# Reshaping a nanobody against a bacterial cytoplasmic protein

The target is a bacterial cytoplasmic protein, or possibly one domain of it.

Target sequence: MENNQQHLLEKLANTKMPYGKYKGKYLIDLPEHYIVWYHNKGFPSGKFGEMLHLVYEIQLNGLEGLVRKLRE

Starting nanobody, numbered sequentially along its chain: QVQLQESGGGLVQPGGSLRLSCAASGFTSGILLMYWVRQAPGEGREWVSVILIGSGKTYYADSVKGRFTIARDNVKNTLYLLMDSLKSDDTAVYYCAALELLPDGTTLIVHWGQGTQVTVSS

A model of the two together, with the target as the first chain:
């Protein structure tokens, strides 16, 4: 029953942008307009892209503050 | 289908205690966390406390830290909020919520209970 998705929010909360204008900024703190741009363009494939997609969903639900608390 | 039902609210004096319960049914392996949210009259919703289903780790908003305790009974599939040292500004409707990640790995659904009223009056 254990699956990797149970730790995904903790991993997300501690992941930083690896490149570009927002390099070093926590993914959960990326500007909404930038995340919307990814949503409209298409998120990258793989785990990084999945995390950006989750940031989009978290922002839609207003859960950023909760996710920030999972930061270590 | 995930269903959440809160109970345990009521009228209490300042300094008093209450225990809220949230009975969960239809729980899936996609539920990542459960939490309590409150909404006072004329205000927005404020998350209060969180428990991660996988690790059992707990988190609290600063406004309730040291006074409230979140706990889960994994046998009964019931979430609790133990509220001590209640103040008038804790007066609110308290909602139980669960965050589900769907099998596609990217869609989030928030499941809400109907809420239970807590009133702290001097």
């Amino acid at each position: 029953m254990e699956n990797n998705q149970q730790h995904l929010l903790e991993k997300l909360a501690n992941t930083k942008m690896p490149y570009g204008k927002y390099k070093g900024k926590y993914l959960i703190d990326l500007p909404e307009h930038y995340i919307v741009w990814y949503h409209n363009k298409g998120f990258p494939s793989g785990k990084f892209g999945e995390m950006l997609h989750l940031v989009y969903e978290i922002q839609l639900n207003g859960l950023e503050g909760l996710v920030r608390k999972l930061r270590e | 289908q995930v269903q959440l039902q809160e109970s345990g609210g009521g009228l209490v004096q300042p300094g008093g205690s209450l225990r809220l319960s949230c009975a969960a049914s239809g729980f899936t392996s996609g539920i990542l966390l459960m939490y309590w949210v409150r909404q006072a009259p004329g205000e927005g919703r404020e998350w209060v406390s969180v428990i991660l289903i996988g690790s059992g780790k707990t988190y609290y908003a600063d406004s309730v830290k040291g006074r409230f305790t979140i706990a889960r009974d994994n046998v009964k599939n019931t979430l609790y909020l133990l509220m001590d040292s209640l103040k008038s500004d804790d007066t609110a409707v308290y909602y139980c919520a669960a965050l589900e990640l769907l099998p596609d790995g990217t869609t989030l659904i928030v499941h809400w209970g109907q809420g239970t009223q807590v009133t702290v009056s001097s």

All structures and binding effects here are computed, and none has been tested experimentally.

## The binding loops and the target's N-terminal region

Round 1. If I31W+L108I went into the binder, would the complex be more or less stable?

Result: Less stable, by prediction, so the starting design stays. In CDR1, I31 makes a backbone hydrogen bond to target Q6, whereas W31 only grazes it, and binder S29 loses its own bond to Q6. In CDR3, I108 keeps leucine's contacts with target L54, E57 and I58. The contacts cast suspicion on the bulky tryptophan, but neither mutation is tested alone.

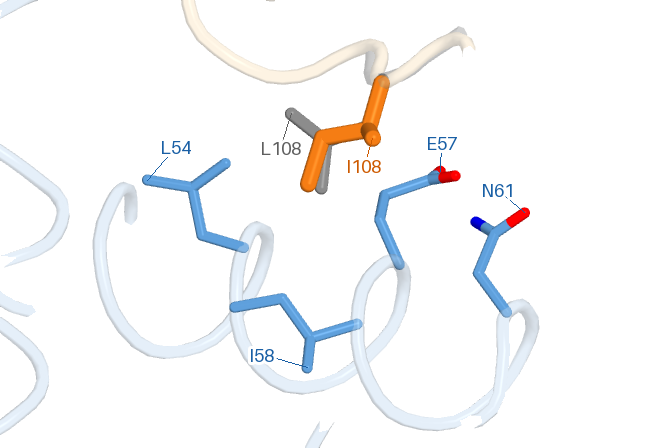
L108I beside target L54, E57, I58 and N61, with the old side chain gray, the new one orange and target residues blue. Dashes in these pictures mark polar contacts in a single prediction; the description keeps to bonds found in a majority of the models.

Round 2. Would the G54H variant lose grip on the target?

Result: Yes, its grip is predicted to loosen. The CDR2 histidine keeps glycine's backbone bond to target Q6 and adds a hydrogen bond to target N3, while binder S55 also bonds to Q6. However, binder S29 and I31 lose their bonds to Q6, and L33 leaves target L9. Making room for the ring may cost CDR1 more than CDR2 gains.

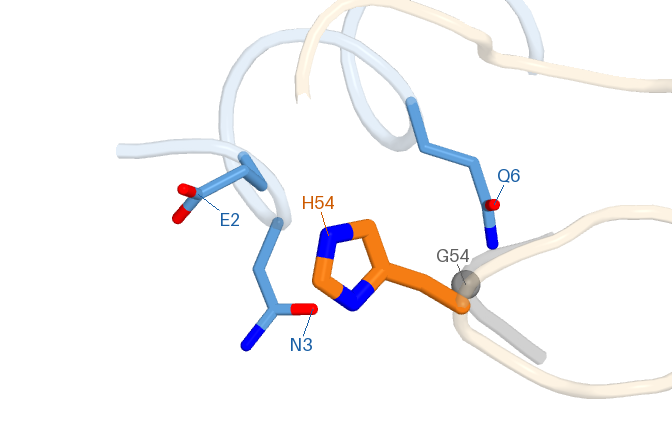
G54H with target E2, N3 and Q6.

Round 3. How does S55N fare against the best design so far?

Result: It is predicted to fare about equally, and is not kept. In CDR2, serine only brushes target E10, while the longer asparagine donates a hydrogen bond to it. Such a bond may gain little because both partners can already bond with water.

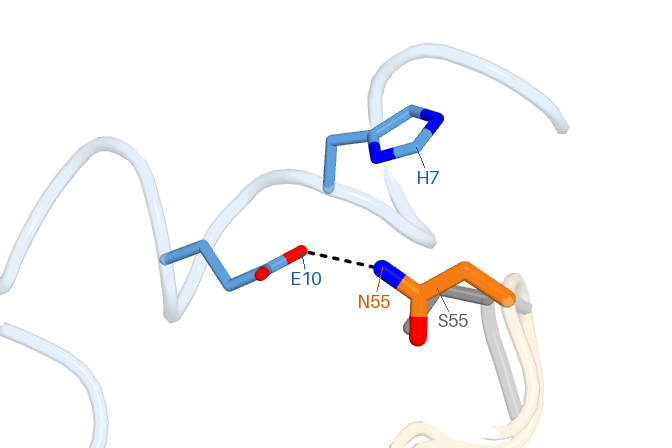
S55N with target H7 and E10.

## CDR3 at target E50 and H53

Round 4. With T106V in the binder, would the complex be more or less stable?

Result: More stable in the model, making this the best design so far. Both residues rest against target E50 and H53, but valine replaces threonine's hydroxyl with a methyl. A nonpolar group of similar size probably suits the histidine ring and the glutamate's carbon stem better. Nearby, binder L108 gains a backbone hydrogen bond to target E57.

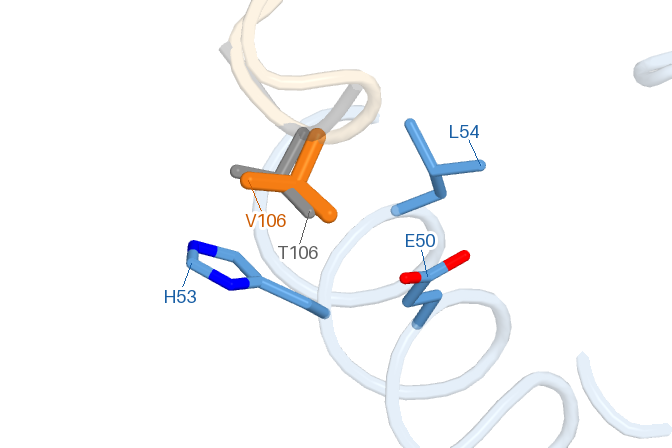
T106V with target E50, H53 and L54.

## CDR1 and the surrounding hydrophobic contacts

Round 5. Would L33A+I53P loosen the binder's hold?

Result: Yes, a looser hold is predicted. Alanine in CDR1 gives up most of the contact with target L9, although binder L99 now reaches that residue. Proline in CDR2 loses isoleucine's faint contact with target Q6. Binder L32 also leaves Q6, and L108 loses its bond to target E57. Either mutation could be responsible on this evidence.

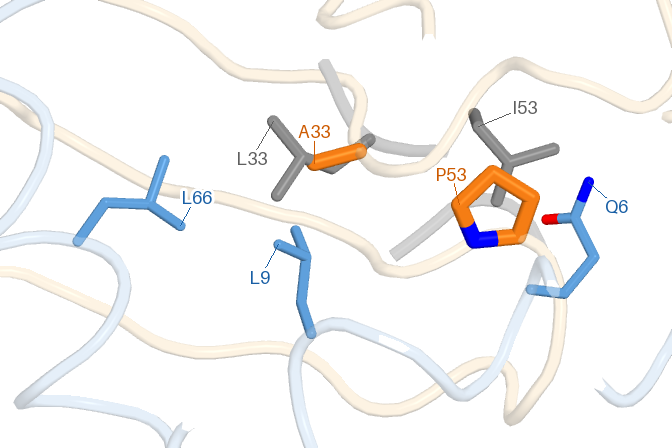
L33A+I53P with target Q6, L9 and L66.

Round 6. How does Y35N+I53F compare with the best design so far?

Result: It fares worse in the prediction. The CDR1 tyrosine lies against target L63 and L66, while the small, polar asparagine hardly reaches L63. Position 53 only skims target Q6 before and after. Other binder residues pick up contacts, including a hydrogen bond from W112 to target N61, but I31 and L32 lose theirs with Q6. Taking the ring away from the leucines is a plausible cause, though it is not isolated.

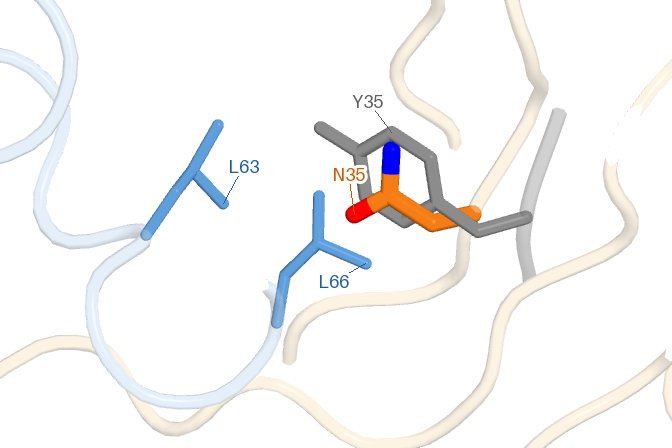
Y35N with target L63 and L66.

Round 7. If only L33A went in, would the complex be more or less stable?

Result: About equally stable, by prediction, and L33 stays. Alanine again all but loses target L9, and binder L99 again reaches it, perhaps compensating. This suggests that the setback in round 5 comes from I53P, alone or in combination, possibly because proline constrains the CDR2 backbone.

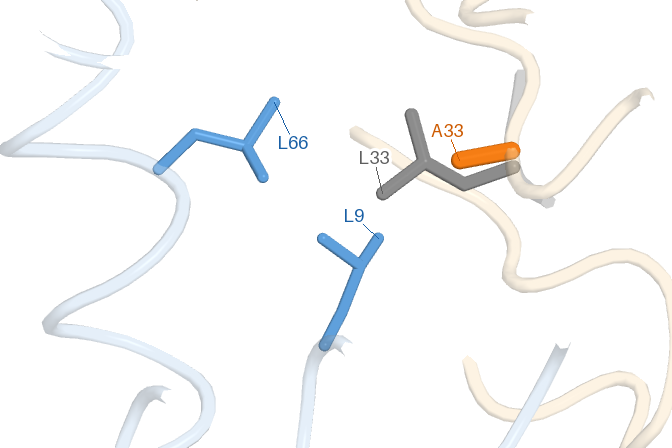
L33A with target L9 and L66.

Round 8. If the I31R variant were made, would it lose grip?

Result: Yes, its predicted grip loosens sharply. Arginine forms no lasting contact, and this position's backbone bond to target Q6 disappears. Binder L32 and G54 also let go of Q6, and L108 loses its bond to target E57. Isoleucine may support a CDR1 shape that a long, charged side chain cannot.

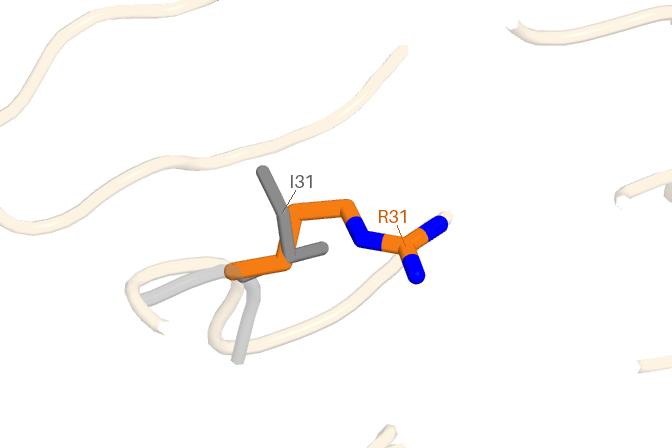
I31R, with no target residue close enough to be drawn.

Round 9. How does L101Y fare against the best design so far?

Result: Far worse, according to the model. The CDR3 tyrosine keeps leucine's contact with target Q5 and also reaches target L54. Meanwhile, binder I31, L32 and L52 lose contacts with target Q6, L9 and E10, respectively. The larger ring may push the other loops out of place.

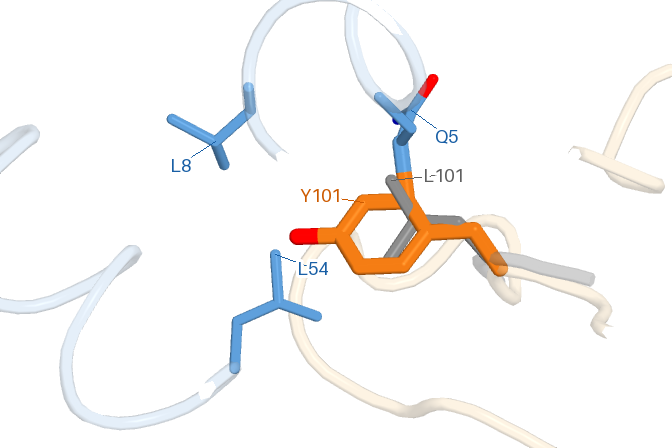
L101Y with target Q5, L8 and L54.

Round 10. Would L33Y+L99I make the complex more or less stable?

Result: Much less stable, by prediction. Y33 in CDR1 still meets target L9, and I99 in CDR3 still meets target L63. Only the bond from binder L108 to target E57 is lost, so the contacts do not explain so large a drop. Added bulk or altered branching may fit poorly among the target's leucines.

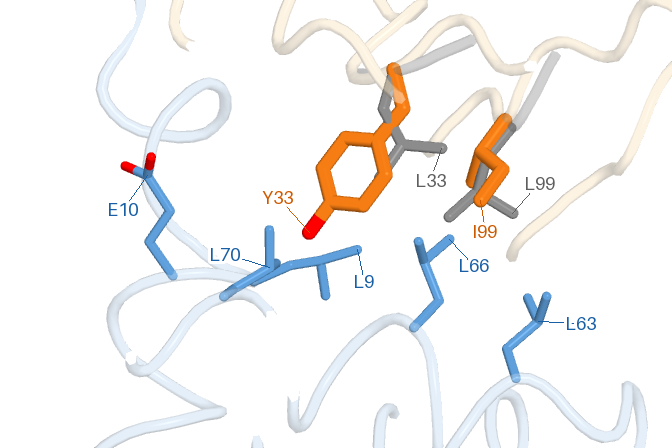
L33Y+L99I with target L9, E10, L63, L66 and L70.

## Along CDR3

Round 11. Would the I109R variant lose grip on the target?

Result: No, its grip is predicted to tighten, and I109R joins T106V in the best design so far. Neither isoleucine nor arginine contacts the target consistently. A close approach of like charges, between binder framework K65 and target K69, disappears, but that also happens in round 7 without benefit. The contacts leave this gain unexplained.

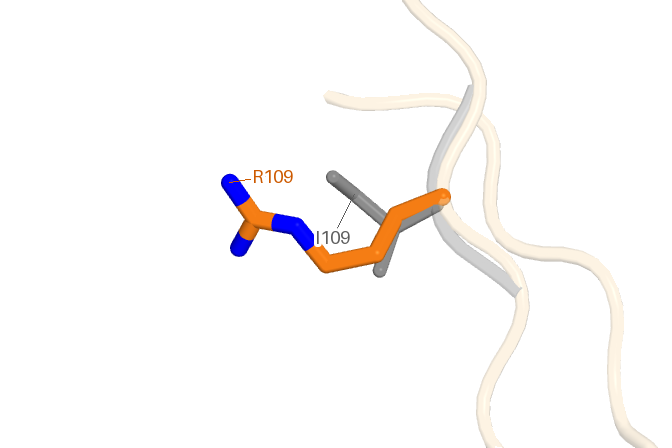
I109R, with no target residue near enough to show.

Round 12. How does V106T+V110L compare with the best design so far?

Result: It is predicted to fare far worse. Threonine returns a hydroxyl to the contact with target E50 and H53, and the bond from binder L108 to target E57 vanishes, reversing round 4. Binder V110 lightly touches target N61 and L63, while leucine grazes only N61. The reversal probably contributes, but the share due to V110L is unknown.

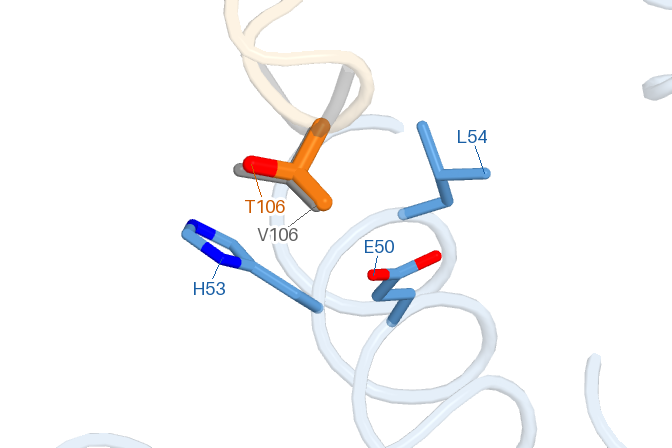
V106T with target E50, H53 and L54.

Round 13. If V106P went into the binder, would the complex be more or less stable?

Result: Less stable in the model. Proline keeps target H53 but trades target E50 for L54. Being nonpolar is apparently not enough here, and valine's shape or its freer backbone may matter too.

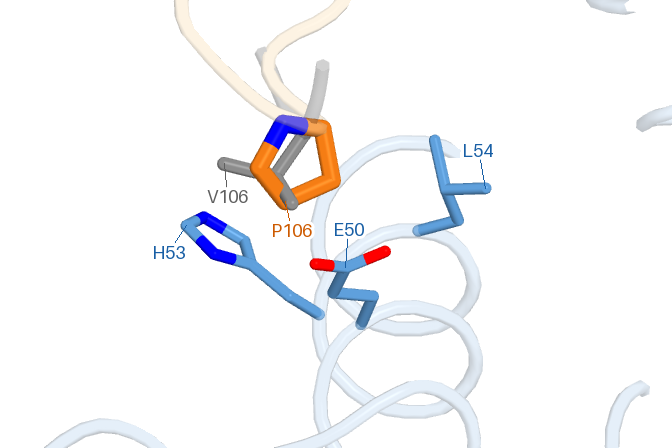
V106P with target E50, H53 and L54.

## Around target L9, E10 and L70

Round 14. Would L32G weaken the binder's hold?

Result: Yes, the predicted hold is weaker. In CDR1, L32 sits against target Q6 and L9, whereas glycine only skims target N3 and Q5. Backbone bonds from binder S29 and I31 to Q6 give way to bonds from G30 and L33 to Q5. The leucine seems to anchor a loop that slips without it.

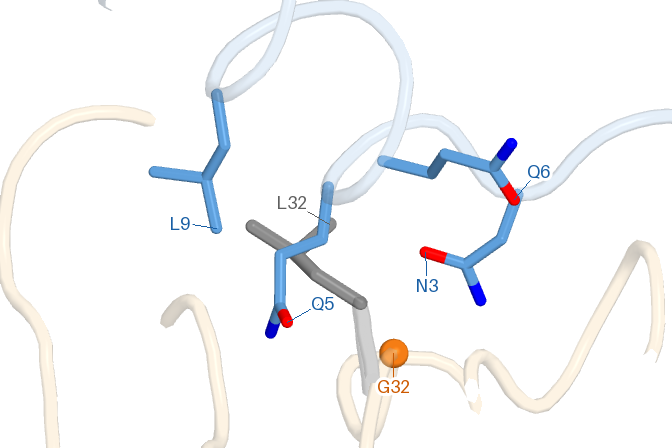
L32G with target N3, Q5, Q6 and L9.

Round 15. How does L52V+V106I fare against the best design so far?

Result: Far worse, by prediction. In CDR2, the shorter valine keeps target E10 but no longer reaches target L70. In CDR3, isoleucine keeps target H53 but loses E50. Binder S29, I31 and L32 also lose their contacts with target Q6. Both sites may be sensitive to size, though their effects cannot be separated.

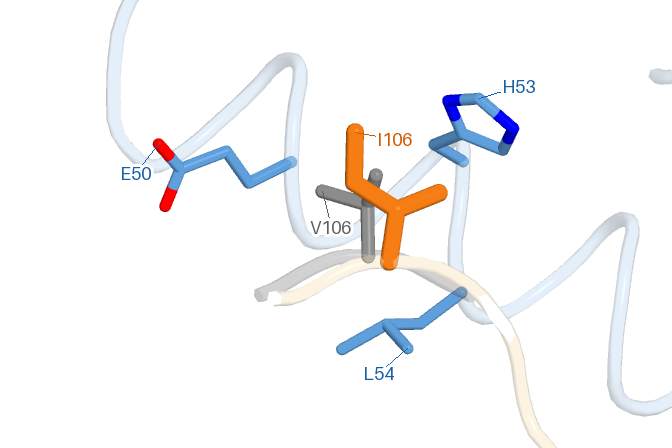
V106I with target E50, H53 and L54.

Round 16. With V50M+S55N, would the complex be more or less stable?

Result: More stable in the prediction, and both CDR2 mutations are kept. Valine touches only target L66, while the longer, flexible methionine also reaches target K69 and L70. N55 adds a hydrogen bond to target E10 where serine has no lasting contact. CDR1 gives up contacts with target Q6 as binder L32 and L52 engage target H7. Since S55N alone is neutral on the starting design, methionine is the likelier contributor, although the two may cooperate.

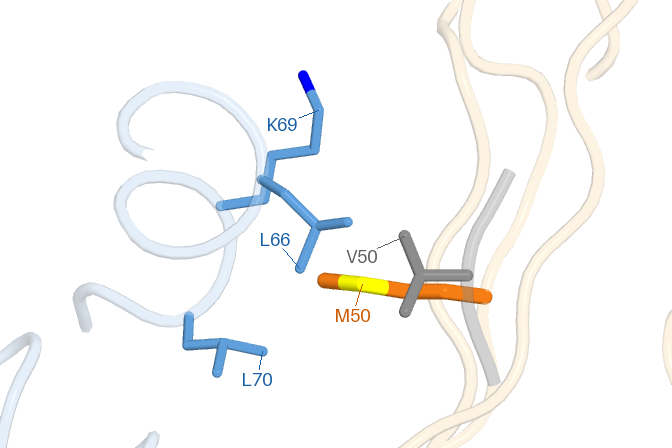
V50M with target L66, K69 and L70.

## The whole interface

The best design overall carries V50M+S55N+T106V+I109R and is predicted to bind far better than the start, with a confidently modeled interface.

Final sequence: QVQLQESGGGLVQPGGSLRLSCAASGFTSGILLMYWVRQAPGEGREWVSMILIGNGKTYYADSVKGRFTIARDNVKNTLYLLMDSLKSDDTAVYYCAALELLPDGVTLRVHWGQGTQVTVSS

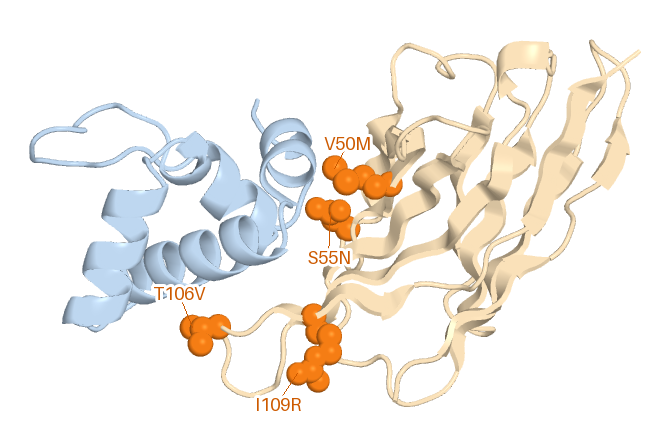
The final complex, with the target pale blue, the binder pale orange and side chains that differ from the start as orange spheres.

The predictions favor a binder that covers the target's leucines with well-fitted nonpolar side chains. Binder L32 and L33 meet target L9, with L33 the more dispensable. The rings of binder Y35 and Y59, together with M50 and L52, cover target L66 and L70, where sufficient reach appears to matter. In CDR3, L99 and V110 meet target L63, and L108 lies against target L54, E57 and I58 with a backbone bond to E57. Position 106 does best with a compact valine.

Among the binder's polar residues, K57 forms a salt bridge with target E10, and N55 adds a hydrogen bond that seems worth little alone. Arginine is favored over isoleucine at 109 despite having no steady partner on the target.

The predictions argue against arginine at binder position 31, glycine at 32, histidine at 54, tyrosine at 101, and proline at 106 and probably 53. Above all, they favor side chains that fit the available space, since a larger one can add a local contact while costing the neighboring loops theirs.